A phenylalanine sits in a loop of ethylmalonyl-CoA decarboxylase, offering an aromatic ring to anything that docks alongside. That enzyme is our target, and around the ring lies a site that mixes greasy side chains, charges and exposed backbone. Facing it is a minibinder of 66 residues.

Target sequence: MKDLRLEIDGGVATLVIDRPQARNALARQTMRELDDALGSIHETGARVLVIRGAGERAFCAGGDLKELENIRSEAGAADMAREMRTTLDRIPQLRIPVIAALNGDAFGGGAELAVACDFRVAARHARIGFAQISLGLMPAWGASERLAALVGRGHALYMLFTGEVMSAAKARKLGLVEAVCPTESFDDALRNLAQTIATAPEAALAGIKASVNAVRPHHNPEFADDTIAAFAKTWADPAHWDAVEKMERQRRKK

Starting binder: MIDLDKILDEVNESIENGTFSEEAQYVRMLLNMIAIGGLDEDELEEQTEGMSDEEVLQFVKDFFDE

Backbone model:
């Protein structure tokens, strides 16, 4: 692995997104490595998977926009979205608990990765936001339905329509994050939690996860395809590319 | 170090009807720009070094109103 690191300590596997110079954004290579790691995690013997970012500033800042903006067609955008939704859909299907450890900011596709995990533990300084609307986009990787399931329809729409960036404390209050830890003790708190869960019998962990996941809202197979198509239209829309140009002009004002 | 979340909370608490105040909206706009990668937060911290919270609010307002 080049963009990711996998660290195993006892029964805990920690998958680290290690692109701190890019605020742990997901390039195409990073996305492939994530898919491979999730697909083969059972070979490690891990009892718990923790996903986090390298450093303290970011969990994941989303898709690597400089790279992804090279996708100019609606069909290419749909393909990218389908691949990443398939990757993230592996997470609820894993037999082990998967913790999103928000060591720092989770934005855009990074926030989508966080809500695809079984639950989230955040450092107090972490910020969470689904700001895709500021680029003229809807979420590409399944956050709409996952967010609505976590916080309810009204909060989900408010977050997605406004692109609001939230503190960890606010996210906890709204049910988006299950626990918040002081920044200085986050690593220790995370380690203790993961090790405690890892001591539980594997059959119990798998059974709990499967039974809770079986309560999920009904989806027909067309829901994912329709959502992917809708995302791809926003990617191809001139409004998206106008927003990208405006963002680049704002950066150059410095 | 600038703490935009703290400033936003203080604005919302101290201003009558502060939830949707003009100042709160400017801070939220700045946070959204950071979230999409349109603004480098390290550079922002350098530009606001030594400023009071009130001075930071005015800096943010000026940033978007130019």

At the start, binder Ala35 rests on that ring, target Phe107, while binder Glu41, Asp42 and Glu43 pair with positive charges on the target. Each mutant is built on the best binder so far, the template, and compared with it. All structures, and every verdict on whether binding rises, falls or holds, come from computation rather than measurement.

## Mutant 1

Problem: Is p.Leu31Glu + p.Glu66Phe likely to hurt the interaction with the target?

Solution: Yes, it is predicted to hurt, so the template stays. Binder Leu31, in helix 2, leans on target Val165, while the terminal Glu66 only grazes target Lys253. The mutant cannot be placed reliably, so its contacts are unknown. A charge facing valine is a plausible liability, but neither change is tested alone.

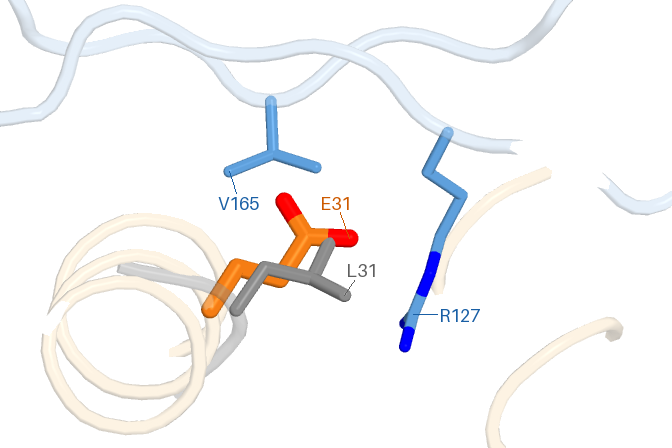
The p.Leu31Glu site beside target Arg127 and Val165, with the old side chain gray, the new one orange and target residues blue. The close-ups each come from a single predicted structure, whose polar contacts are dashed; the description keeps to bonds found in a majority of the models.

## Mutant 2

Problem: Weaker or stronger: the binder with p.Ile15Thr + p.Arg28Gln?

Solution: Stronger, by prediction, and this becomes the template. Neither old residue has a lasting target contact. Thr15, in helix 1, now nestles against target Tyr158 and Glu164 and hydrogen-bonds to both, which isoleucine's side chain cannot do. Gln28, in helix 2, also meets Glu164. Binder Asn12 gains hydrogen bonds to target Glu164 and the backbone of Val165 and Ser167. This polar network probably explains the pair's gain.

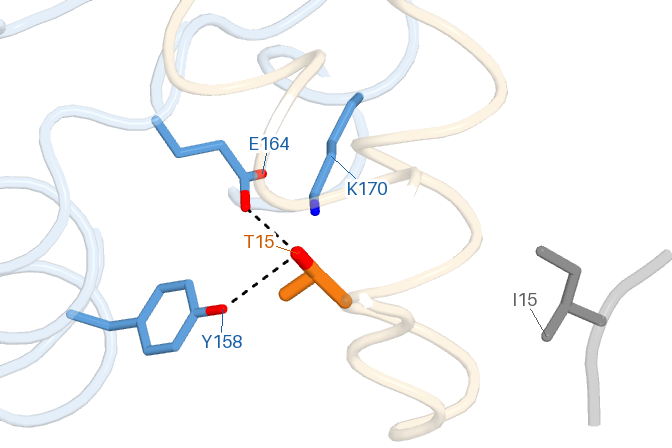
The p.Ile15Thr site with target Tyr158, Glu164 and Lys170, the old binder overlaid on the new pose.

## Mutant 3

Problem: Does p.Leu8Val + p.Ile36Val make this binder stickier?

Solution: No, it is modelled as less sticky and is dropped. In helix 1, Val8 keeps leucine's partners. In helix 2, Val36 still touches target Ala131, Leu135 and Met247 but, a carbon smaller, loses Ser134. Binder Thr15 also loses its packing, though it gains a hydrogen bond to target Lys170. A looser fit may be the cost.

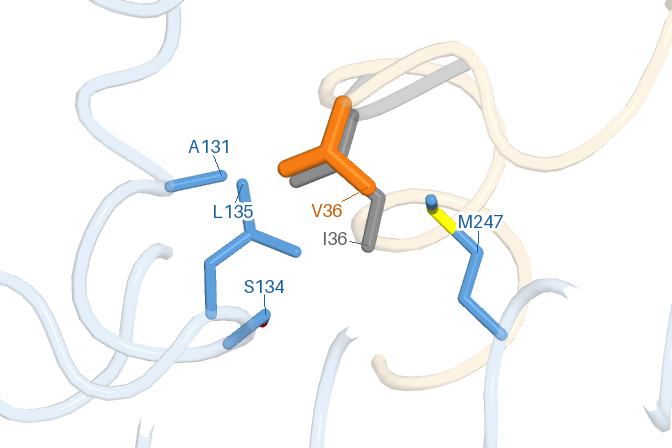
The p.Ile36Val site among target Ala131, Ser134, Leu135 and Met247.

## Mutant 4

Problem: After p.Leu8Val + p.Phe63Leu, does the binder attach better than before?

Solution: No, it is expected to attach about as before, and the template stands. Val8 keeps target Arg127, Met166 and Ser167 but lets go of Val165. In helix 4, position 63 trades packing against target Gln250 for a backbone hydrogen bond to it. Both changes may be mild, or they may cancel.

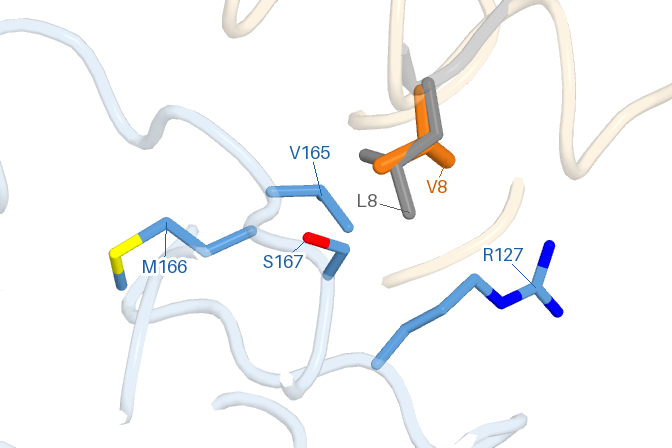
The p.Leu8Val site with target Arg127, Val165, Met166 and Ser167.

## Mutant 5

Problem: Would p.Leu8Val + p.Val27Tyr harm the interaction?

Solution: No, it is predicted to help greatly, and both changes enter the template. Val8 again gives up target Val165 and keeps its other partners. Position 27, in helix 2, has no consistent target contact as either valine or tyrosine. The contacts do not explain this gain; an effect on the binder's own fold is only a guess.

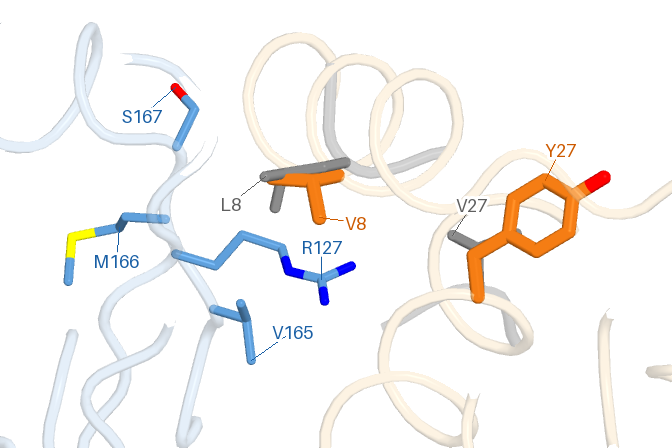
The p.Leu8Val + p.Val27Tyr changes, shown with target Arg127, Val165, Met166 and Ser167.

## Mutant 6

Problem: Is binding weaker or stronger with p.Thr15Ile + p.Ala35Val?

Solution: Much weaker, as computed, so neither is kept. Ile15 still lies against target Tyr158 and Glu164, but without a hydroxyl it forfeits the hydrogen bonds. Val35, in helix 2, touches target Ala131 as well as Phe107, while binder Asn32 loses its bond to the backbone of target Thr162. Lost polar contacts and crowding could both contribute.

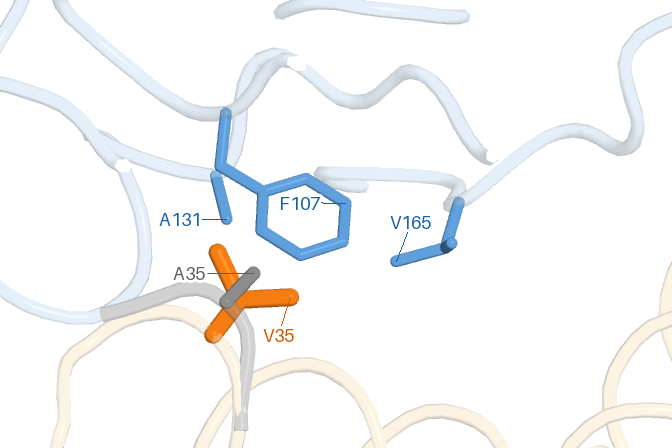
The p.Ala35Val site beside target Phe107, Ala131 and Val165.

## Mutant 7

Problem: Is the binder stickier with p.Asn12His + p.Glu66Lys?

Solution: No, it is predicted to be far less sticky, and the template holds. In helix 1, Asn12 bonds to target Glu164 and the backbone of Val165 and Ser167, a job suited to an amide that both donates and accepts. His12 exchanges all that for a hydrogen bond to target Lys170. At the binder's tail, reversing the charge removes a salt bridge to target Lys253.

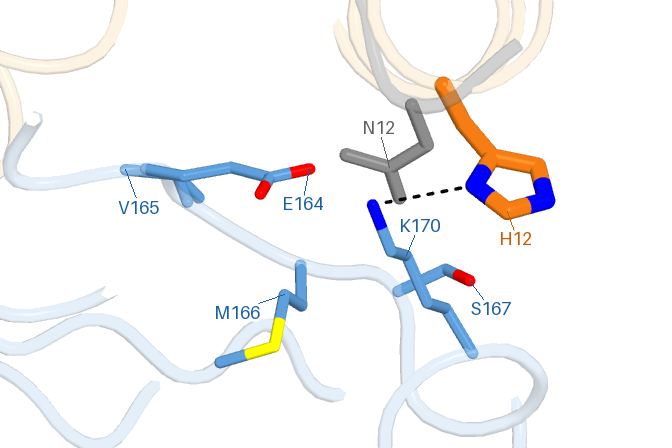
The p.Asn12His site with target Glu164, Val165, Ser167 and Lys170.

## Mutant 8

Problem: Could you say whether the binder attaches better after p.Asn12Tyr + p.Glu16Asp?

Solution: It attaches far less well in the model and is set aside. Tyr12 reaches target Lys173 but abandons asparagine's hydrogen bonds. As with histidine, binder Thr15 also loses target Glu164, suggesting that a ring here disturbs its neighbours. One helical turn along, the shorter Asp16 loses glutamate's salt bridge to target Lys173.

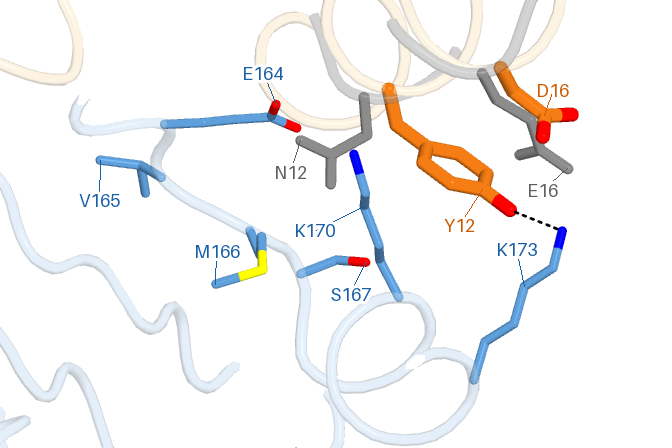
The p.Asn12Tyr + p.Glu16Asp changes with target Glu164 through Ser167, Lys170 and Lys173.

## Mutant 9

Problem: Is the interaction likely to suffer from p.Thr15Val + p.Phe64Asn?

Solution: Yes, predicted binding falls, and the template is unchanged. Valine has threonine's shape without its hydroxyl, and Val15 stays against target Tyr158 but loses the hydrogen bonds and its hold on Glu164. In helix 4, Asn64 gives up only a glancing touch on target Gln250. The hydroxyl is the likelier cause, though Phe64 could matter to the fold.

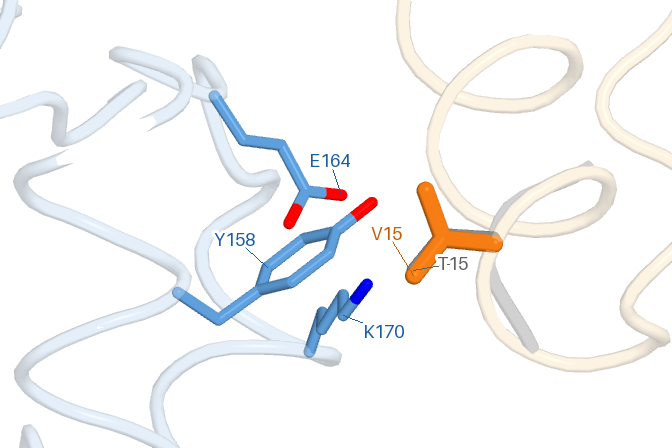
The p.Thr15Val site with target Tyr158, Glu164 and Lys170.

## Mutant 10

Problem: Weaker or stronger: the binder carrying p.Ile34Val + p.Phe63Leu?

Solution: Stronger, the prediction says, making this the template. Val34, in helix 2, loses a backbone hydrogen bond to target Arg23. Leu63 replaces phenylalanine's contacts with target Gln250 and Lys253 with just a backbone hydrogen bond to Gln250. Elsewhere, binder Val8 picks up target Val165. These shifts offer no clear reason for the improvement.

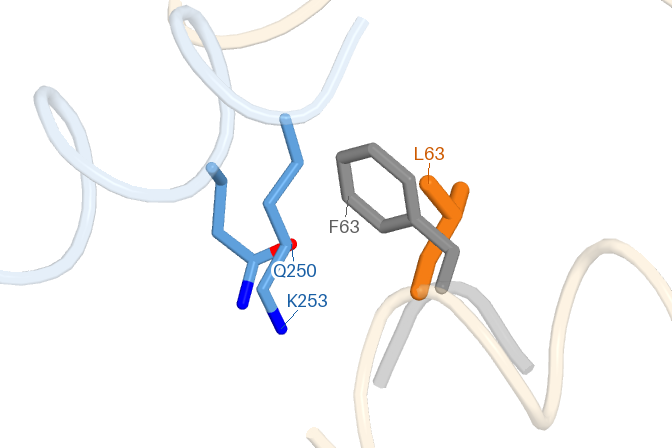
The p.Phe63Leu site beside target Gln250 and Lys253.

## Mutant 11

Problem: Does p.Ala35Ile + p.Glu41Arg make for a stickier binder?

Solution: No, it is computed to be much less sticky and is discarded. Ile35 spreads beyond target Phe107 onto Ala131 and Val165, while binder Asn32 and Ile36 lose their contact with target Ala131. Asn32 again loses target Thr162, which suggests crowding. In helix 3, Arg41 breaks the salt bridge to target Arg127 and brings a positive charge near target Arg57.

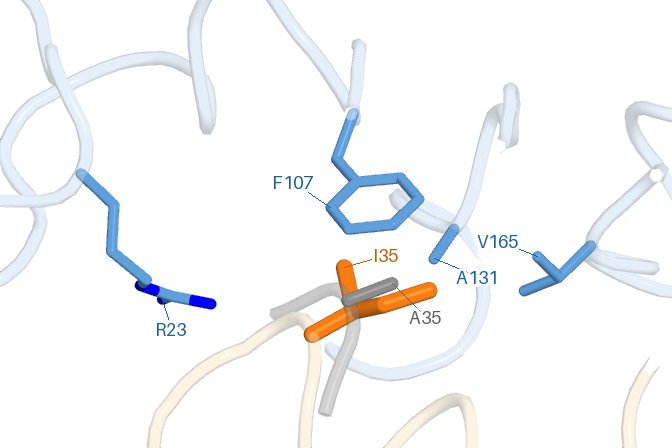
The p.Ala35Ile site among target Arg23, Phe107, Ala131 and Val165.

## Mutant 12

Problem: With p.Val8Glu + p.Glu16Tyr, does the binder attach better?

Solution: No, predicted attachment is far poorer, so the template remains. Glu8 gains a salt bridge to target Arg127 and a bond to the Ser167 backbone, but leaves Val165. Uncharged Tyr16 sacrifices salt bridges to target Lys170 and Lys173. The new polar contacts apparently fail to repay those losses.

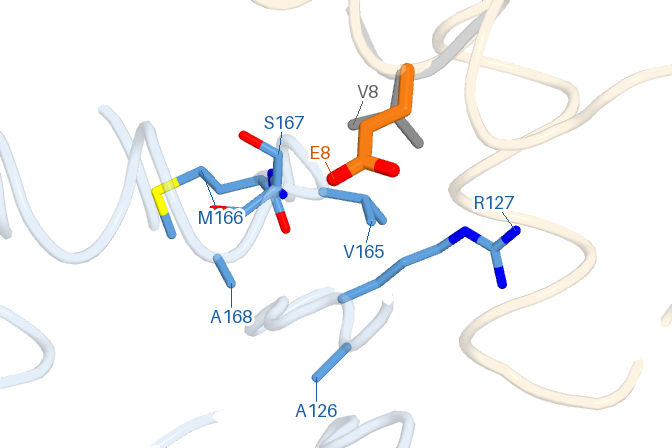
The p.Val8Glu site with target Arg127, Val165, Met166 and Ser167.

## Mutant 13

Problem: Should we expect p.Asn12Arg + p.Gln28Phe to hurt the interaction?

Solution: Yes, the predicted loss is large, and neither change survives. Arg12 merely rests on target Lys170, and the hydrogen bonds of binder Asn12 and Thr15 disappear. Phe28 sits more snugly than glutamine against target Thr162 and Glu164, but that packing seems a poor substitute for the network.

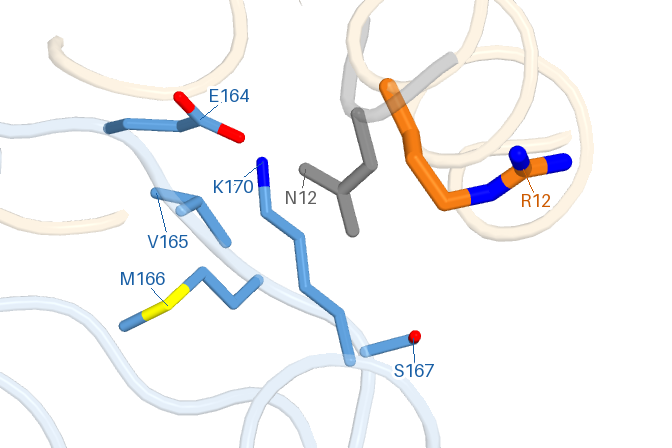
The p.Asn12Arg site with target Glu164, Val165, Ser167 and Lys170.

## Mutant 14

Problem: Does p.Gly38Gln + p.Asp42His leave binding weaker or stronger?

Solution: Weaker in the model, so we keep the template. In the loop after helix 2, Gln38 settles against target Met247, which glycine only brushes, while binder Met33 loses that same partner. In helix 3, His42 lacks aspartate's negative charge, and the salt bridge to target Arg57 goes. Either shift could matter.

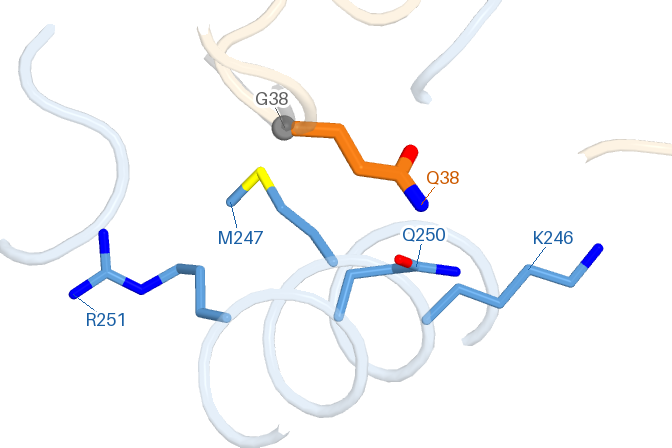
The p.Gly38Gln site near target Lys246, Met247, Gln250 and Arg251.

## Mutant 15

Problem: Will p.Val11Ala + p.Ile36Leu make the binder stickier?

Solution: No, it is expected to be less sticky and is not adopted. Leu36 keeps all of isoleucine's partners. In helix 1, the small Ala11 no longer reaches target Glu164, and binder Thr15 loses its hydrogen bonds. Val11 may brace that network, though leucine's different branching could also play a part.

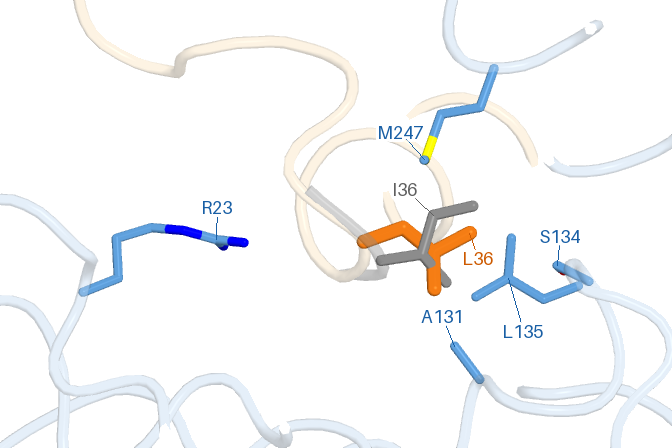
The p.Ile36Leu site with target Ala131, Ser134, Leu135 and Met247.

## What this target wants

The best design is mutant 10, predicted to bind far better than the start, with a confidently modelled interface. It carries p.Leu8Val + p.Ile15Thr + p.Val27Tyr + p.Arg28Gln + p.Ile34Val + p.Phe63Leu.

Final binder: MIDLDKIVDEVNESTENGTFSEEAQYYQMLLNMVAIGGLDEDELEEQTEGMSDEEVLQFVKDLFDE

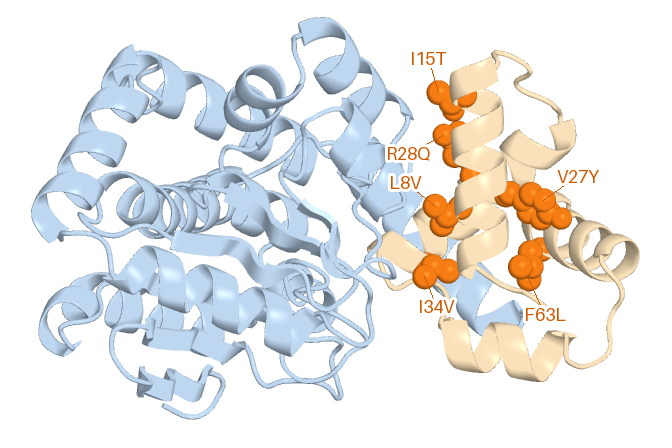
The whole final complex, with the target pale blue, the binder pale orange and side chains that differ from the start as orange spheres.

Because the changes come in pairs, lessons about single positions are inferences. Above all, the predictions favor compact polar side chains facing target Tyr158 and the loop from Glu164 to Ser167: asparagine at binder position 12 and threonine at 15, with valines at 8 and 11 packing alongside.

On helix 2, they favor a small Ala35 against target Phe107, an amide at 32 for the backbone of target Thr162, and hydrophobic Leu31 and Ile36 against target Val165 and the Leu135 and Met247 patch. Around this core, acids meet the target's bases: binder Glu16 pairs with Lys170 and Lys173, binder Glu41 with Arg127, and binder Asp42 with Arg57. Binder Tyr27, Val34 and Leu63 accompany gains that their contacts leave unexplained.

The predictions disfavor bulk at binder positions 12 and 35, removing the hydroxyl at 15, and giving up those salt bridges. At this site, a new contact seldom seems worth disturbing the hydrogen bonds already in place.